A site made of helices and a long loop sets an antibody a mixed chemical problem: it must cover exposed hydrophobic side chains while satisfying the charges and backbone groups among them. The target here was a CsbD-like domain-containing protein from Pirellulaceae. All structures and binding effects were computed from models of the complex, not measured.

Target sequence: MNWKQVKRQWPAVQNGIKRTWGKIDEMDLKMIHGERESFIRILAQRYHYTEAVAETKVDQFVACLQPDNESHQLPSWVSQRLQRCWDHVHFTSRR

Starting antibody Fv: VH: EVQLQQSGPELVKPGASVKISCKTSGYTQPIALEYWVKQSLGKSLEWIGGNLVATNDITYKQFFKGKATLTVDKSSSTAYMELRSLTSEDSAVYYCARWEMGPEEDEEFWGQGTSVTVSS VL: DIVMTQSQKFMSTSVGDRVSVTCKSSQNVGNFVAWYQQKPGQSPKALIYSASNRYSGVPDHFTGSGSGTDFTLTISNVQSADLAEYFCQQYNSPVLTFGGGTKLEIK

Co-folded model of the target and the binder:
């Protein structure tokens, strides 16, 4: 997703955040409100990352997200590659 | 809107290498496939290889493995294709293309083409 | 690699007619087929994705149909501006392949 899509689809993105970073609570999600800089700052605070590390993790997380588009199907090879990208982000992030 | 701007025409000798650039400008989508196509004069389109941008997963058509190398400079939003060990059979117009998955519908953009002429 | 075959290399038609360009894949590609238009001296332009979905700005007299192995691009009420070569392409595999093309001439 890009950051306009993240903001538009924020409820769906929140589910991905909660699955990836368990220390991010509902109040944190409200403070983020689909904004890149808020996400970086809050992630750095909760996980004690440097801002540079938090920025990298946030940008990788967003880049591997698929938009919710029920009218559009992807070929399986695309979905599989995006899933590998997502699995890498999830594995390296640890709750 | 997205635009793809390719580098200018190349006139080169056999055995040389050439590196073609494709600069993306405008507001892009993160899920995108950037790919390259060869078109010899009066002939069909040949897919060379592509990069699923979010994953940096590059696939080449078997014929072009060892001939073409795809790279990306993310800081300049520029994709590159290098063609090595050029012969007259490499003379063609080369296109870059970018497919993007949008929230509701897809978009696809093509560069203007780069003519490569290999002559003795 | 998946081979895409356009059996007609040339087609001749008149303004106002309906013409169909056909494409066959060497194996089942579901609906993961795109169609392209290339006018003389220009870059290809994407017309159709997912066998039947028009890209934004593509006129509605272009219609894509088919699934599996047999695909058709139909041009209804042909106009002089439709003078072009038309290519199918599959993207069911990571190695994309184009058809050989069909040149549409307008009398």
């Amino acid at each position: 997703m890009n950051w306009k899509q993240v903001k538009r689809q924020w409820p769906a993105v929140q589910n991905g955040i909660k699955r990836t970073w368990g220390k991010i609570d509902e109040m944190d999600l409200k403070m983020i409100h689909g904004e890149r800089e808020s996400f970086i700052r809050i992630l750095a605070q909760r996980y004690h990352y440097t801002e540079a590390v938090a920025e990298t993790k946030v940008d990788q997380f967003v880049a591997c997200l698929q938009p919710d588009n029920e009218s559009h199907q992807l070929p399986s090879w695309v979905s599989q590659r995006l899933q590998r990208c997502w699995d890498h982000v999830h594995f390296t992030s640890r709750r | 809107e997205v635009q793809l701007q390719q580098s200018g025409p190349e006139l080169v000798k056999p055995g040389a290498s050439v590196k073609i650039s494709c600069k993306t400008s405008g507001y892009t989508q993160p899920i995108a496939l950037e790919y390259w196509v060869k078109q010899s004069l009066g002939k069909s389109l040949e897919w060379i290889g592509g990069n699923l941008v979010a994953t940096n997963d590059i696939t080449y058509k078997q014929f072009f493995k060892g001939k073409a190398t795809l790279t990306v400079d993310k800081s300049s939003s520029t994709a590159y294709m290098e063609l090595r060990s050029l012969t007259s059979e490499d003379s063609a117009v080369y296109y870059c293309a970018r497919w993007e998955m949008g929230p509701e519908e897809d978009e696809e953009f093509w560069g203007q083409g780069t003519s490569v002429t290999v002559s003795s | 690699d998946i081979v895409m075959t356009q059996s007609q290399k040339f087609m001749s038609t008149s303004v106002g007619d309906r013409v169909s360009v056909t494409c066959k894949s060497s194996q089942n590609v579901g609906n993961f087929v795109a169609w392209y238009q290339q006018k003389p001296g220009q870059s290809p332009k994407a017309l159709i994705y997912s066998a039947s979905n028009r890209y934004s700005g593509v006129p509605d007299h272009f219609t894509g149909s088919g699934s599996g192995t047999d695909f058709t691009l139909t041009i209804s009420n042909v106009q002089s501006a439709d003078l072009a070569e038309y290519f199918c392409q599959q993207y069911n595999s990571p190695v994309l392949t184009f058809g050989g093309g069909t040149k549409l001439e307008i009398k």

Heavy- and light-chain residues carry the prefixes H: and L:, and target residues carry none. Numbering is sequential along each chain rather than by an antibody scheme.

At the start, CDR-H1 lay against the target's N-terminus and helices, CDR-H2 faced the helix bearing R81, and CDR-H3 and the light chain shared the stretch from H72 to W77. Each trial was made on the best design so far, the working design, and compared with it.

Trial 1 changed Y to N at position L:49 and L to I at position L:96, residues that grazed H72 and W77, respectively. Predicted affinity was essentially unchanged, and the working design stayed. Neither replacement held a steady contact, suggesting that those marginal touches had contributed little.

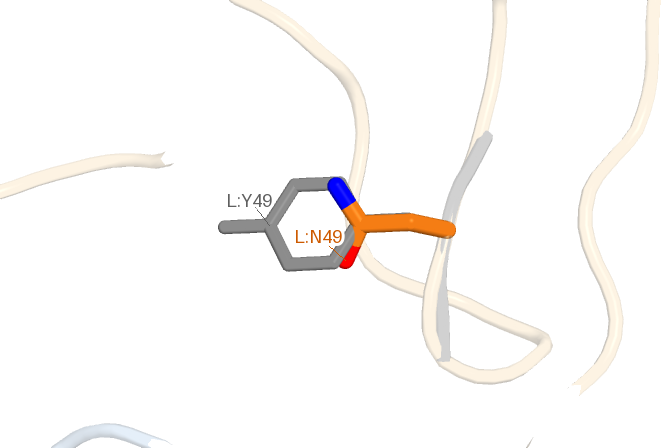
Y to N at position L:49 is overlaid, old side chain gray and new orange, with no target residue (blue in close-ups) near enough to draw. The close-ups each come from a single predicted structure, whose polar contacts are dashed; the discussion ignores those that don't recur across predictions.

Trial 2 substituted P to G at position H:103, which packed against Q5, and E to K at position H:105, which had no stable partner. The pair was favored by the calculation and carried forward. The H:G103 backbone hydrogen-bonded to H72, while H:K105 stayed unengaged. H:M101 traded P67 and H72 for V78, and H:W99 left L74. Glycine, flexible and bearing the backbone NH that proline lacks, may have let CDR-H3 resettle, although the charge reversal could also have mattered.

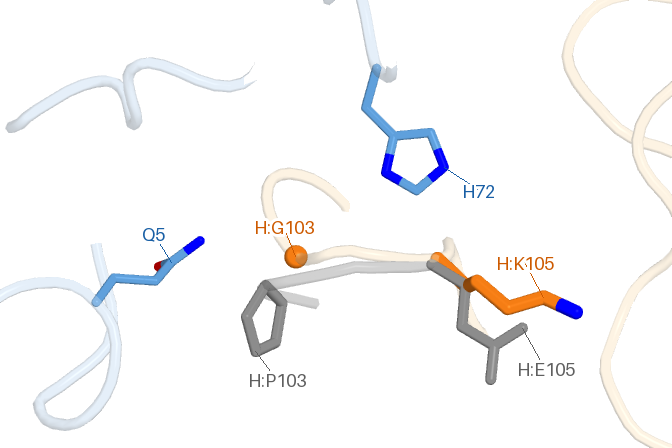
P to G at position H:103 and E to K at position H:105 are overlaid near Q5 and H72.

In trial 3, the substitution was P to I at position H:30, where proline rested on N2 and A63. Predicted affinity was far lower. Isoleucine touched V62 and A63 but not N2. Proline's ring probably helped shape CDR-H1 to span the N-terminus and the helix.

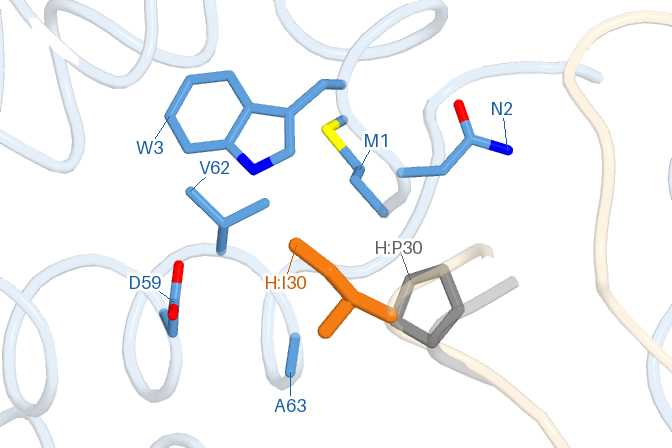
P to I at position H:30 is shown with M1, N2, W3, D59, V62 and A63.

Trial 4 combined D to T at position H:106, then without a steady contact, and Y to L at position L:91, which lay against P75 and hydrogen-bonded to W77 through its backbone. This was computed to be unfavorable. Threonine found no partner, leucine kept the backbone bond but lost P75, and H:P30 left A63. Losing an aromatic face against proline was a plausible cause, though not an isolated one.

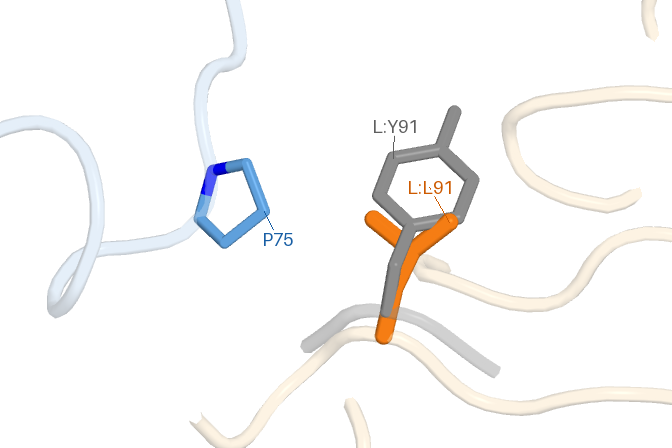
Y to L at position L:91 is shown beside P75.

Trial 5 changed G to P at position H:103 and S to T at position L:93, whose backbones bonded to H72 and W77, respectively. The pair was predicted to impair binding. Threonine preserved its bond, whereas proline made no lasting contact; H:W99 regained L74 and H:M101 lost V78. With H:K105 still present, this supported the inference that glycine had helped in trial 2.

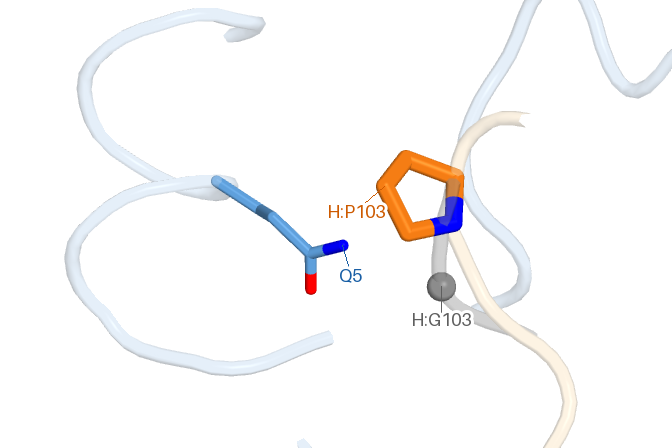
G to P at position H:103 is shown with Q5.

Trial 6 paired E to T at position H:104, which brushed N69, with F to M at position L:32, which covered L74 and P75. The calculation was about neutral, and neither was kept. Threonine formed a backbone-to-backbone hydrogen bond with E70, while methionine retained only P75. A gain may have offset a loss, or both may have been minor.

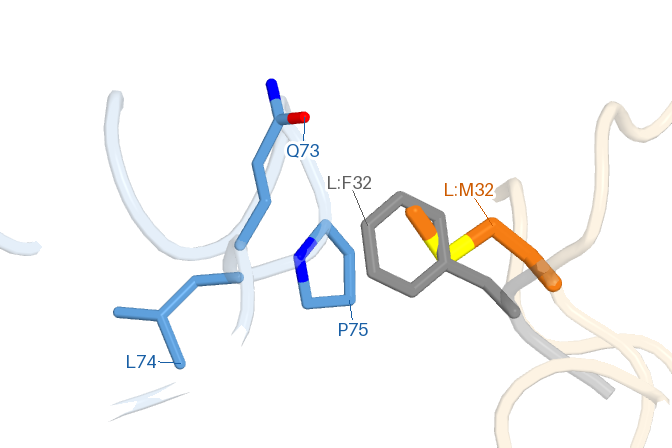
F to M at position L:32 is shown with Q73, L74 and P75.

Trial 7 made Q to L at position H:29 and P to I at position H:30. Both old residues touched N2, and the proline also met A63. The variant was disfavored by the calculation. Leucine reached D59 and A63, while isoleucine only skimmed M1 and N2. Elsewhere, H:D106 bonded to H72 and H:L52 lost V78. Given trial 3, removing the proline was the likelier cost.

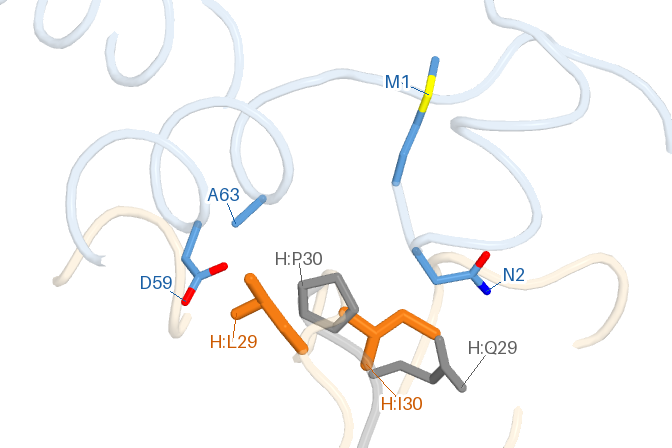
Q to L at position H:29 and P to I at position H:30 appear with M1, N2, D59 and A63.

Trial 8 changed A to L at position H:54, which sat against A63, and N to H at position L:92, which grazed W77. Together they were predicted to improve binding, and both entered the working design. Leucine spanned A63 and C85, while histidine lightly touched P75 and W77. Nearby, H:L52 moved from V78 to L82, and H:T55 gave up L82 and C85; H:Q29 gained Q5 and H:W99 gained L74. The larger hydrophobe plausibly filled space between the helices, but its share was not separated from the histidine's.

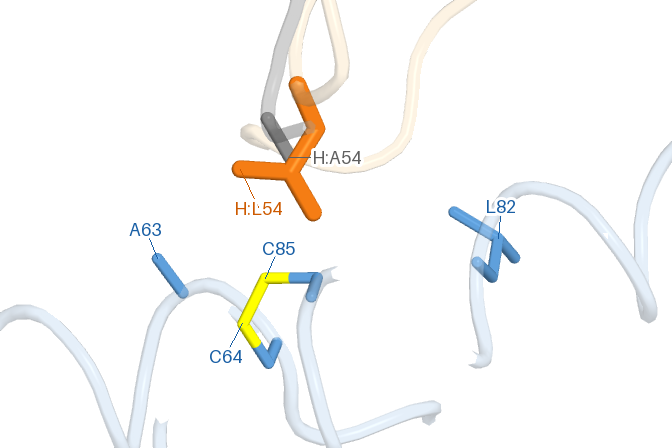
A to L at position H:54 is shown with A63, C64, L82 and C85.

Trial 9 substituted W to M at position H:99, which contacted L74, and F to Y at position L:32, which lay across Q73, L74 and P75. This was computed to be highly unfavorable. No reliable arrangement of the complex emerged, so contacts could not explain the result or single out either substitution.

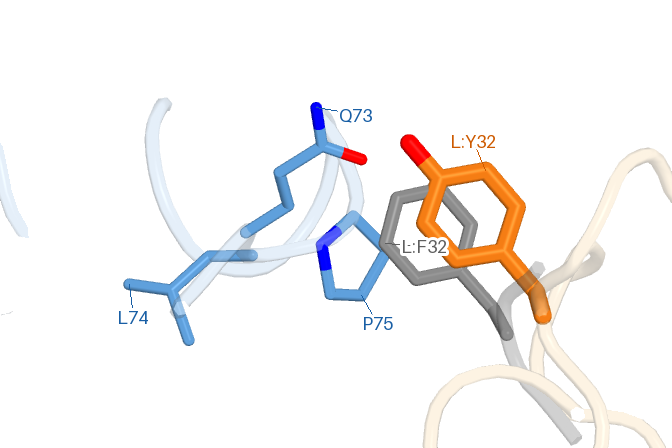
F to Y at position L:32 is laid onto the earlier design's pose, beside Q73, L74 and P75.

Trial 10 changed E to M at position H:104, which skimmed R8 and N69, and F to V at position L:32, the ring over Q73, L74 and P75. Predicted affinity was lower. Methionine only brushed N69, S71 and H72, valine kept just P75, and H:W99 slid from L74 to P75. Short, branched valine may have covered this loop less well than phenylalanine or the flexible methionine of trial 6, though H:M104 could share the blame.

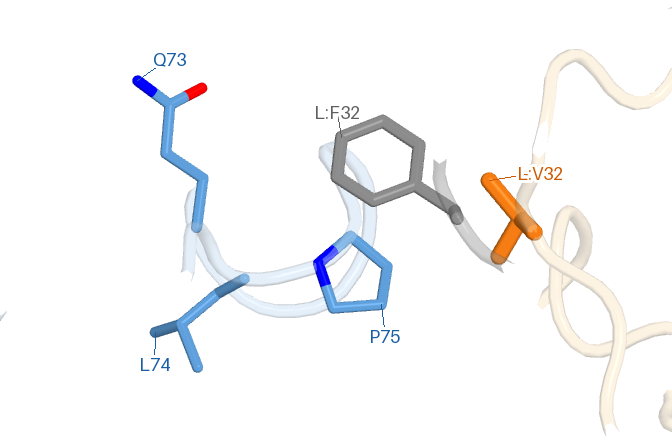
F to V at position L:32 is shown with Q73, L74 and P75.

Trial 11 tested G to L at position H:102, where glycine lay lightly against Q5, P67 and N69. It was predicted to diminish binding. Leucine packed against P67 and L74, but H:I31 lost Q66, and Q5 lost both its packing with H:Q29 and its bond to the H:M101 backbone. The added bulk apparently displaced more than it supplied.

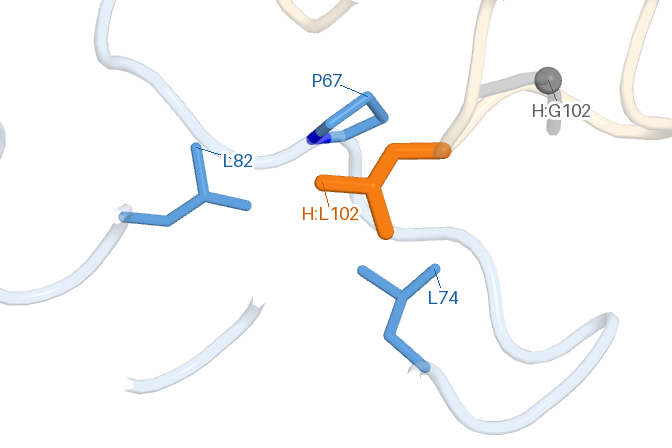
G to L at position H:102 is overlaid near P67, L74 and L82.

Trial 12 made E to F at position H:108, which had no regular target contact. The calculation disfavored it. Phenylalanine had none either, yet H:W99 lost L74, H:L52 lost L82, and the backbone bond to Q5 passed from H:M101 to H:G102. The effect was presumably indirect, and the contacts left its cause unclear.

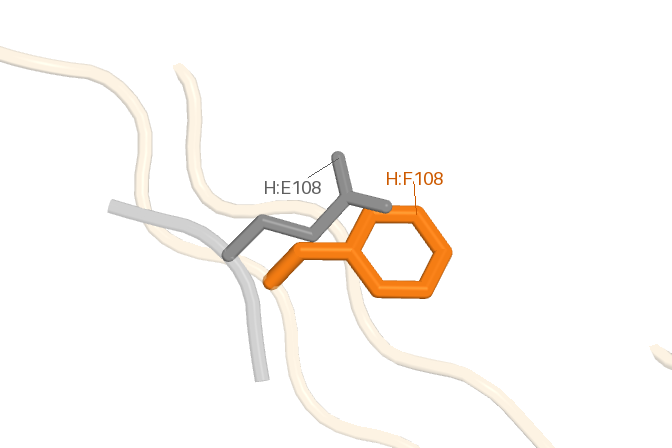
E to F at position H:108 is shown with no target residue within drawing range.

Trial 13 combined L to R at position H:54, which bridged A63 and C85, with F to Y at position L:32, which covered Q73, L74 and P75. Predicted affinity was much lower. Arginine retained only A63; tyrosine lost Q73 but kept L74 and P75 and bonded to the L74 backbone. A charge in a hydrophobic patch was one likely cost, and tyrosine, also present in trial 9, was suspect too.

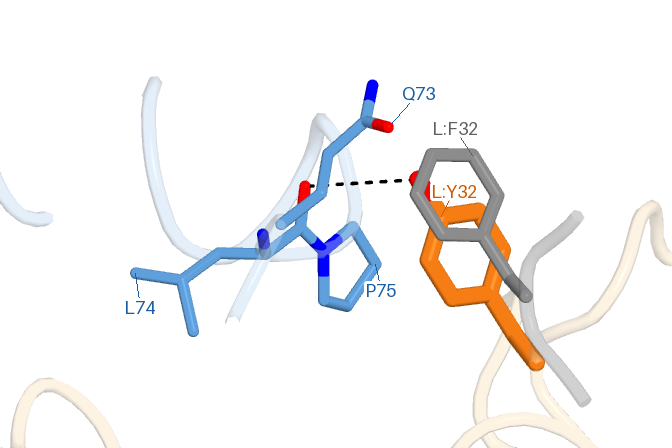
F to Y at position L:32 is shown with Q73, L74 and P75.

Trial 14 substituted G to N at position H:102, the glycine grazing Q5, P67 and N69. This was computed to be unfavorable. Asparagine bonded to Q5 through its backbone, but H:T28 lost N2, H:Q29 lost Q5 and H:W99 lost L74. The similar outcomes of a polar and a nonpolar side chain pointed to glycine's small size or backbone freedom.

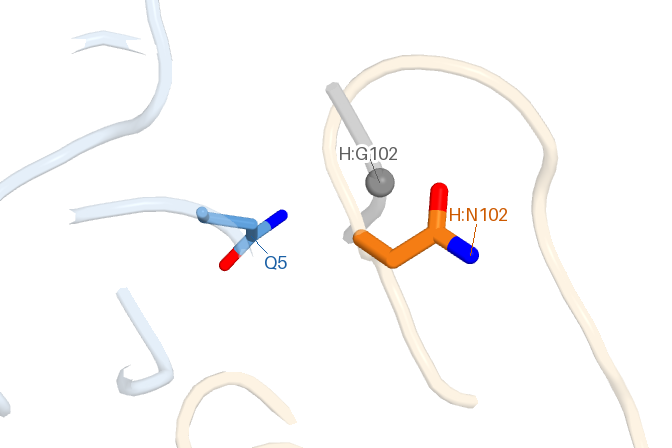
G to N at position H:102 is shown beside Q5.

Trial 15 changed G to F at position H:102, still lightly touching Q5, P67 and N69, and Y to W at position L:91, which engaged P75 and W77. The pair was predicted to impair binding severely. Tryptophan kept both contacts and added V78, but phenylalanine found no stable partner, and H:Y27 and H:T28 lost contacts with the N-terminus. This fitted a need for glycine at H:102, without clearing the tryptophan.

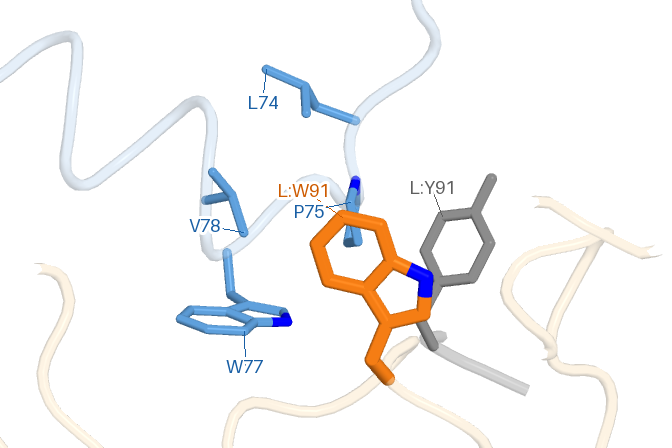
Y to W at position L:91 is shown with L74, P75, W77 and V78.

Trial 16 tested I to R at position H:31, where isoleucine packed against Q66 and L82. It was predicted to boost binding and joined the working design. Arginine kept L82, added P67, hydrogen-bonded to Q66 and formed a salt bridge with E70. CDR-H2 also gained packing on L82, R84 and C85, although contacts with Q5 were lost. Arginine's aliphatic stem probably preserved the hydrophobic role while its charged tip reached polar partners.

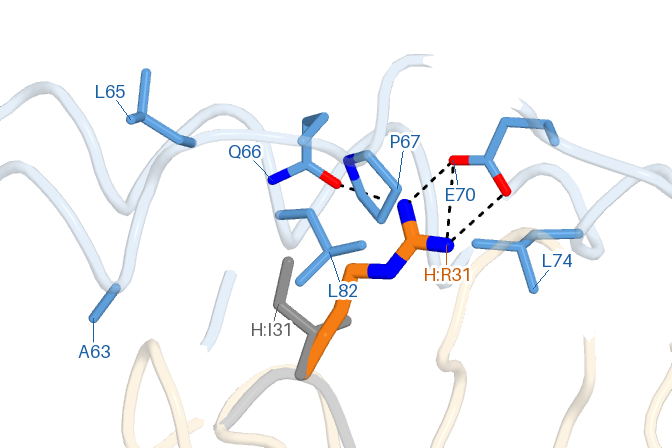
I to R at position H:31 is shown among target residues including Q66, P67, E70 and L82.

Trial 17 made L to A at position H:54, which touched A63, L82 and C85, and G to P at position H:103, whose backbone bonded to S71. These reversions were disfavored by the calculation. Proline kept the S71 bonds and added P67, but alanine merely grazed the helical patch, H:L52 lost L82 and H:W99 lost L74. An underfilled patch, a stiffer loop or both could have been responsible.

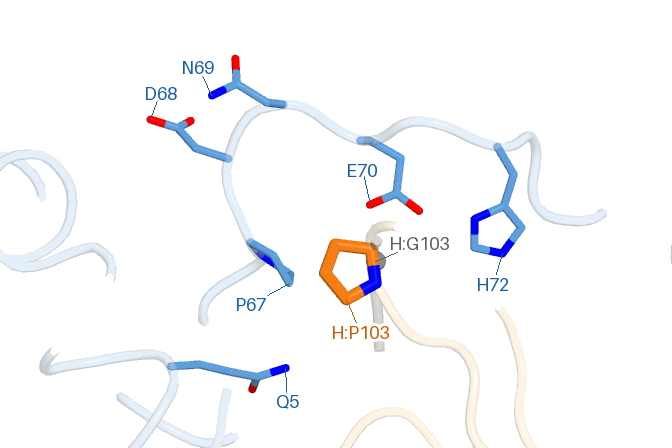
G to P at position H:103 is shown with Q5, P67, D68, N69, E70 and H72.

Trial 18 changed T to P at position H:59, which hydrogen-bonded to R81, and D to E at position H:106, which bonded to and rested on H72. Predicted affinity was lower. Glutamate preserved both H72 interactions, but proline lost R81, and the bonds from H:G103 to S71 disappeared. Removing the threonine hydroxyl and constraining the backbone seemed the likelier cause, though the substitutions were not tested apart.

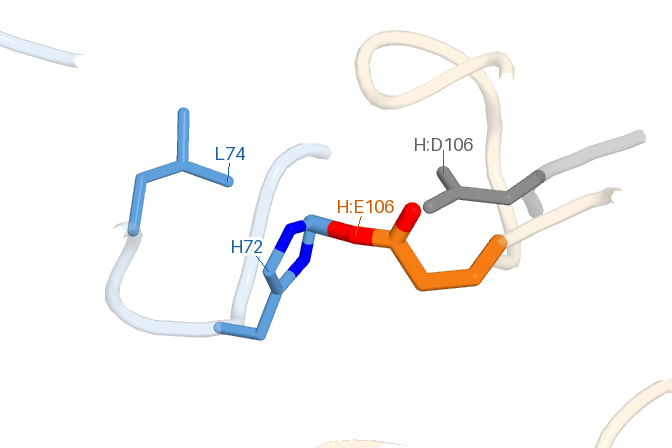
D to E at position H:106 is shown with H72 and L74.

The best design overall came from trial 16, with a predicted affinity far higher than the start's and a confidently modelled interface. It carried I to R at position H:31, A to L at position H:54, P to G at position H:103, E to K at position H:105 and N to H at position L:92.

Final sequence: VH: EVQLQQSGPELVKPGASVKISCKTSGYTQPRALEYWVKQSLGKSLEWIGGNLVLTNDITYKQFFKGKATLTVDKSSSTAYMELRSLTSEDSAVYYCARWEMGGEKDEEFWGQGTSVTVSS VL: DIVMTQSQKFMSTSVGDRVSVTCKSSQNVGNFVAWYQQKPGQSPKALIYSASNRYSGVPDHFTGSGSGTDFTLTISNVQSADLAEYFCQQYHSPVLTFGGGTKLEIK

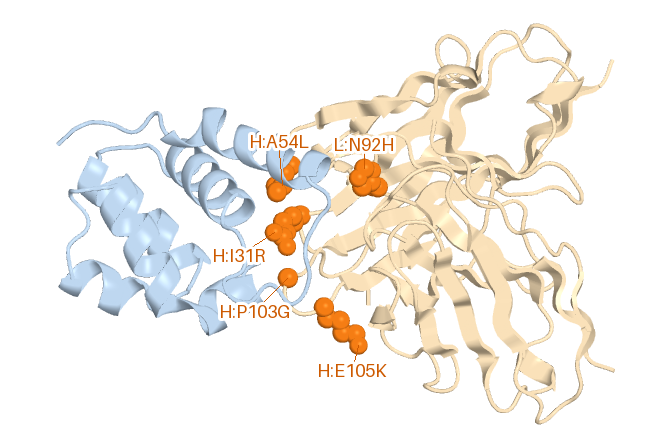
The whole final complex is shown with the target pale blue, the binder pale orange and the substituted side chains as orange spheres.

On the helical side of this target, the predictions favored proline at H:30 against N2 and A63, and arginine at H:31 to pack on L82 while reaching Q66 and E70, the only gain traced to a single substitution. They also appeared to favor a leucine-sized hydrophobe at H:54 among A63, L82 and C85. Polar partners met the target's arginines: acidic H:D57 for R84 and the hydroxyl-bearing H:T59 for R81.

Along the target's loop, the favored designs kept aromatic H:W99, L:F32 and L:Y91 around L74 and P75, with the CDR-L3 backbone bonding to W77. The predictions preferred glycine at H:102 and probably H:103, where the backbone itself made the contacts. They argued against side chains at H:102, isoleucine at H:30 and phenylalanine at H:108, and, less certainly because the substitutions were paired, against arginine at H:54, proline at H:59 or H:103, and tyrosine or valine at L:32.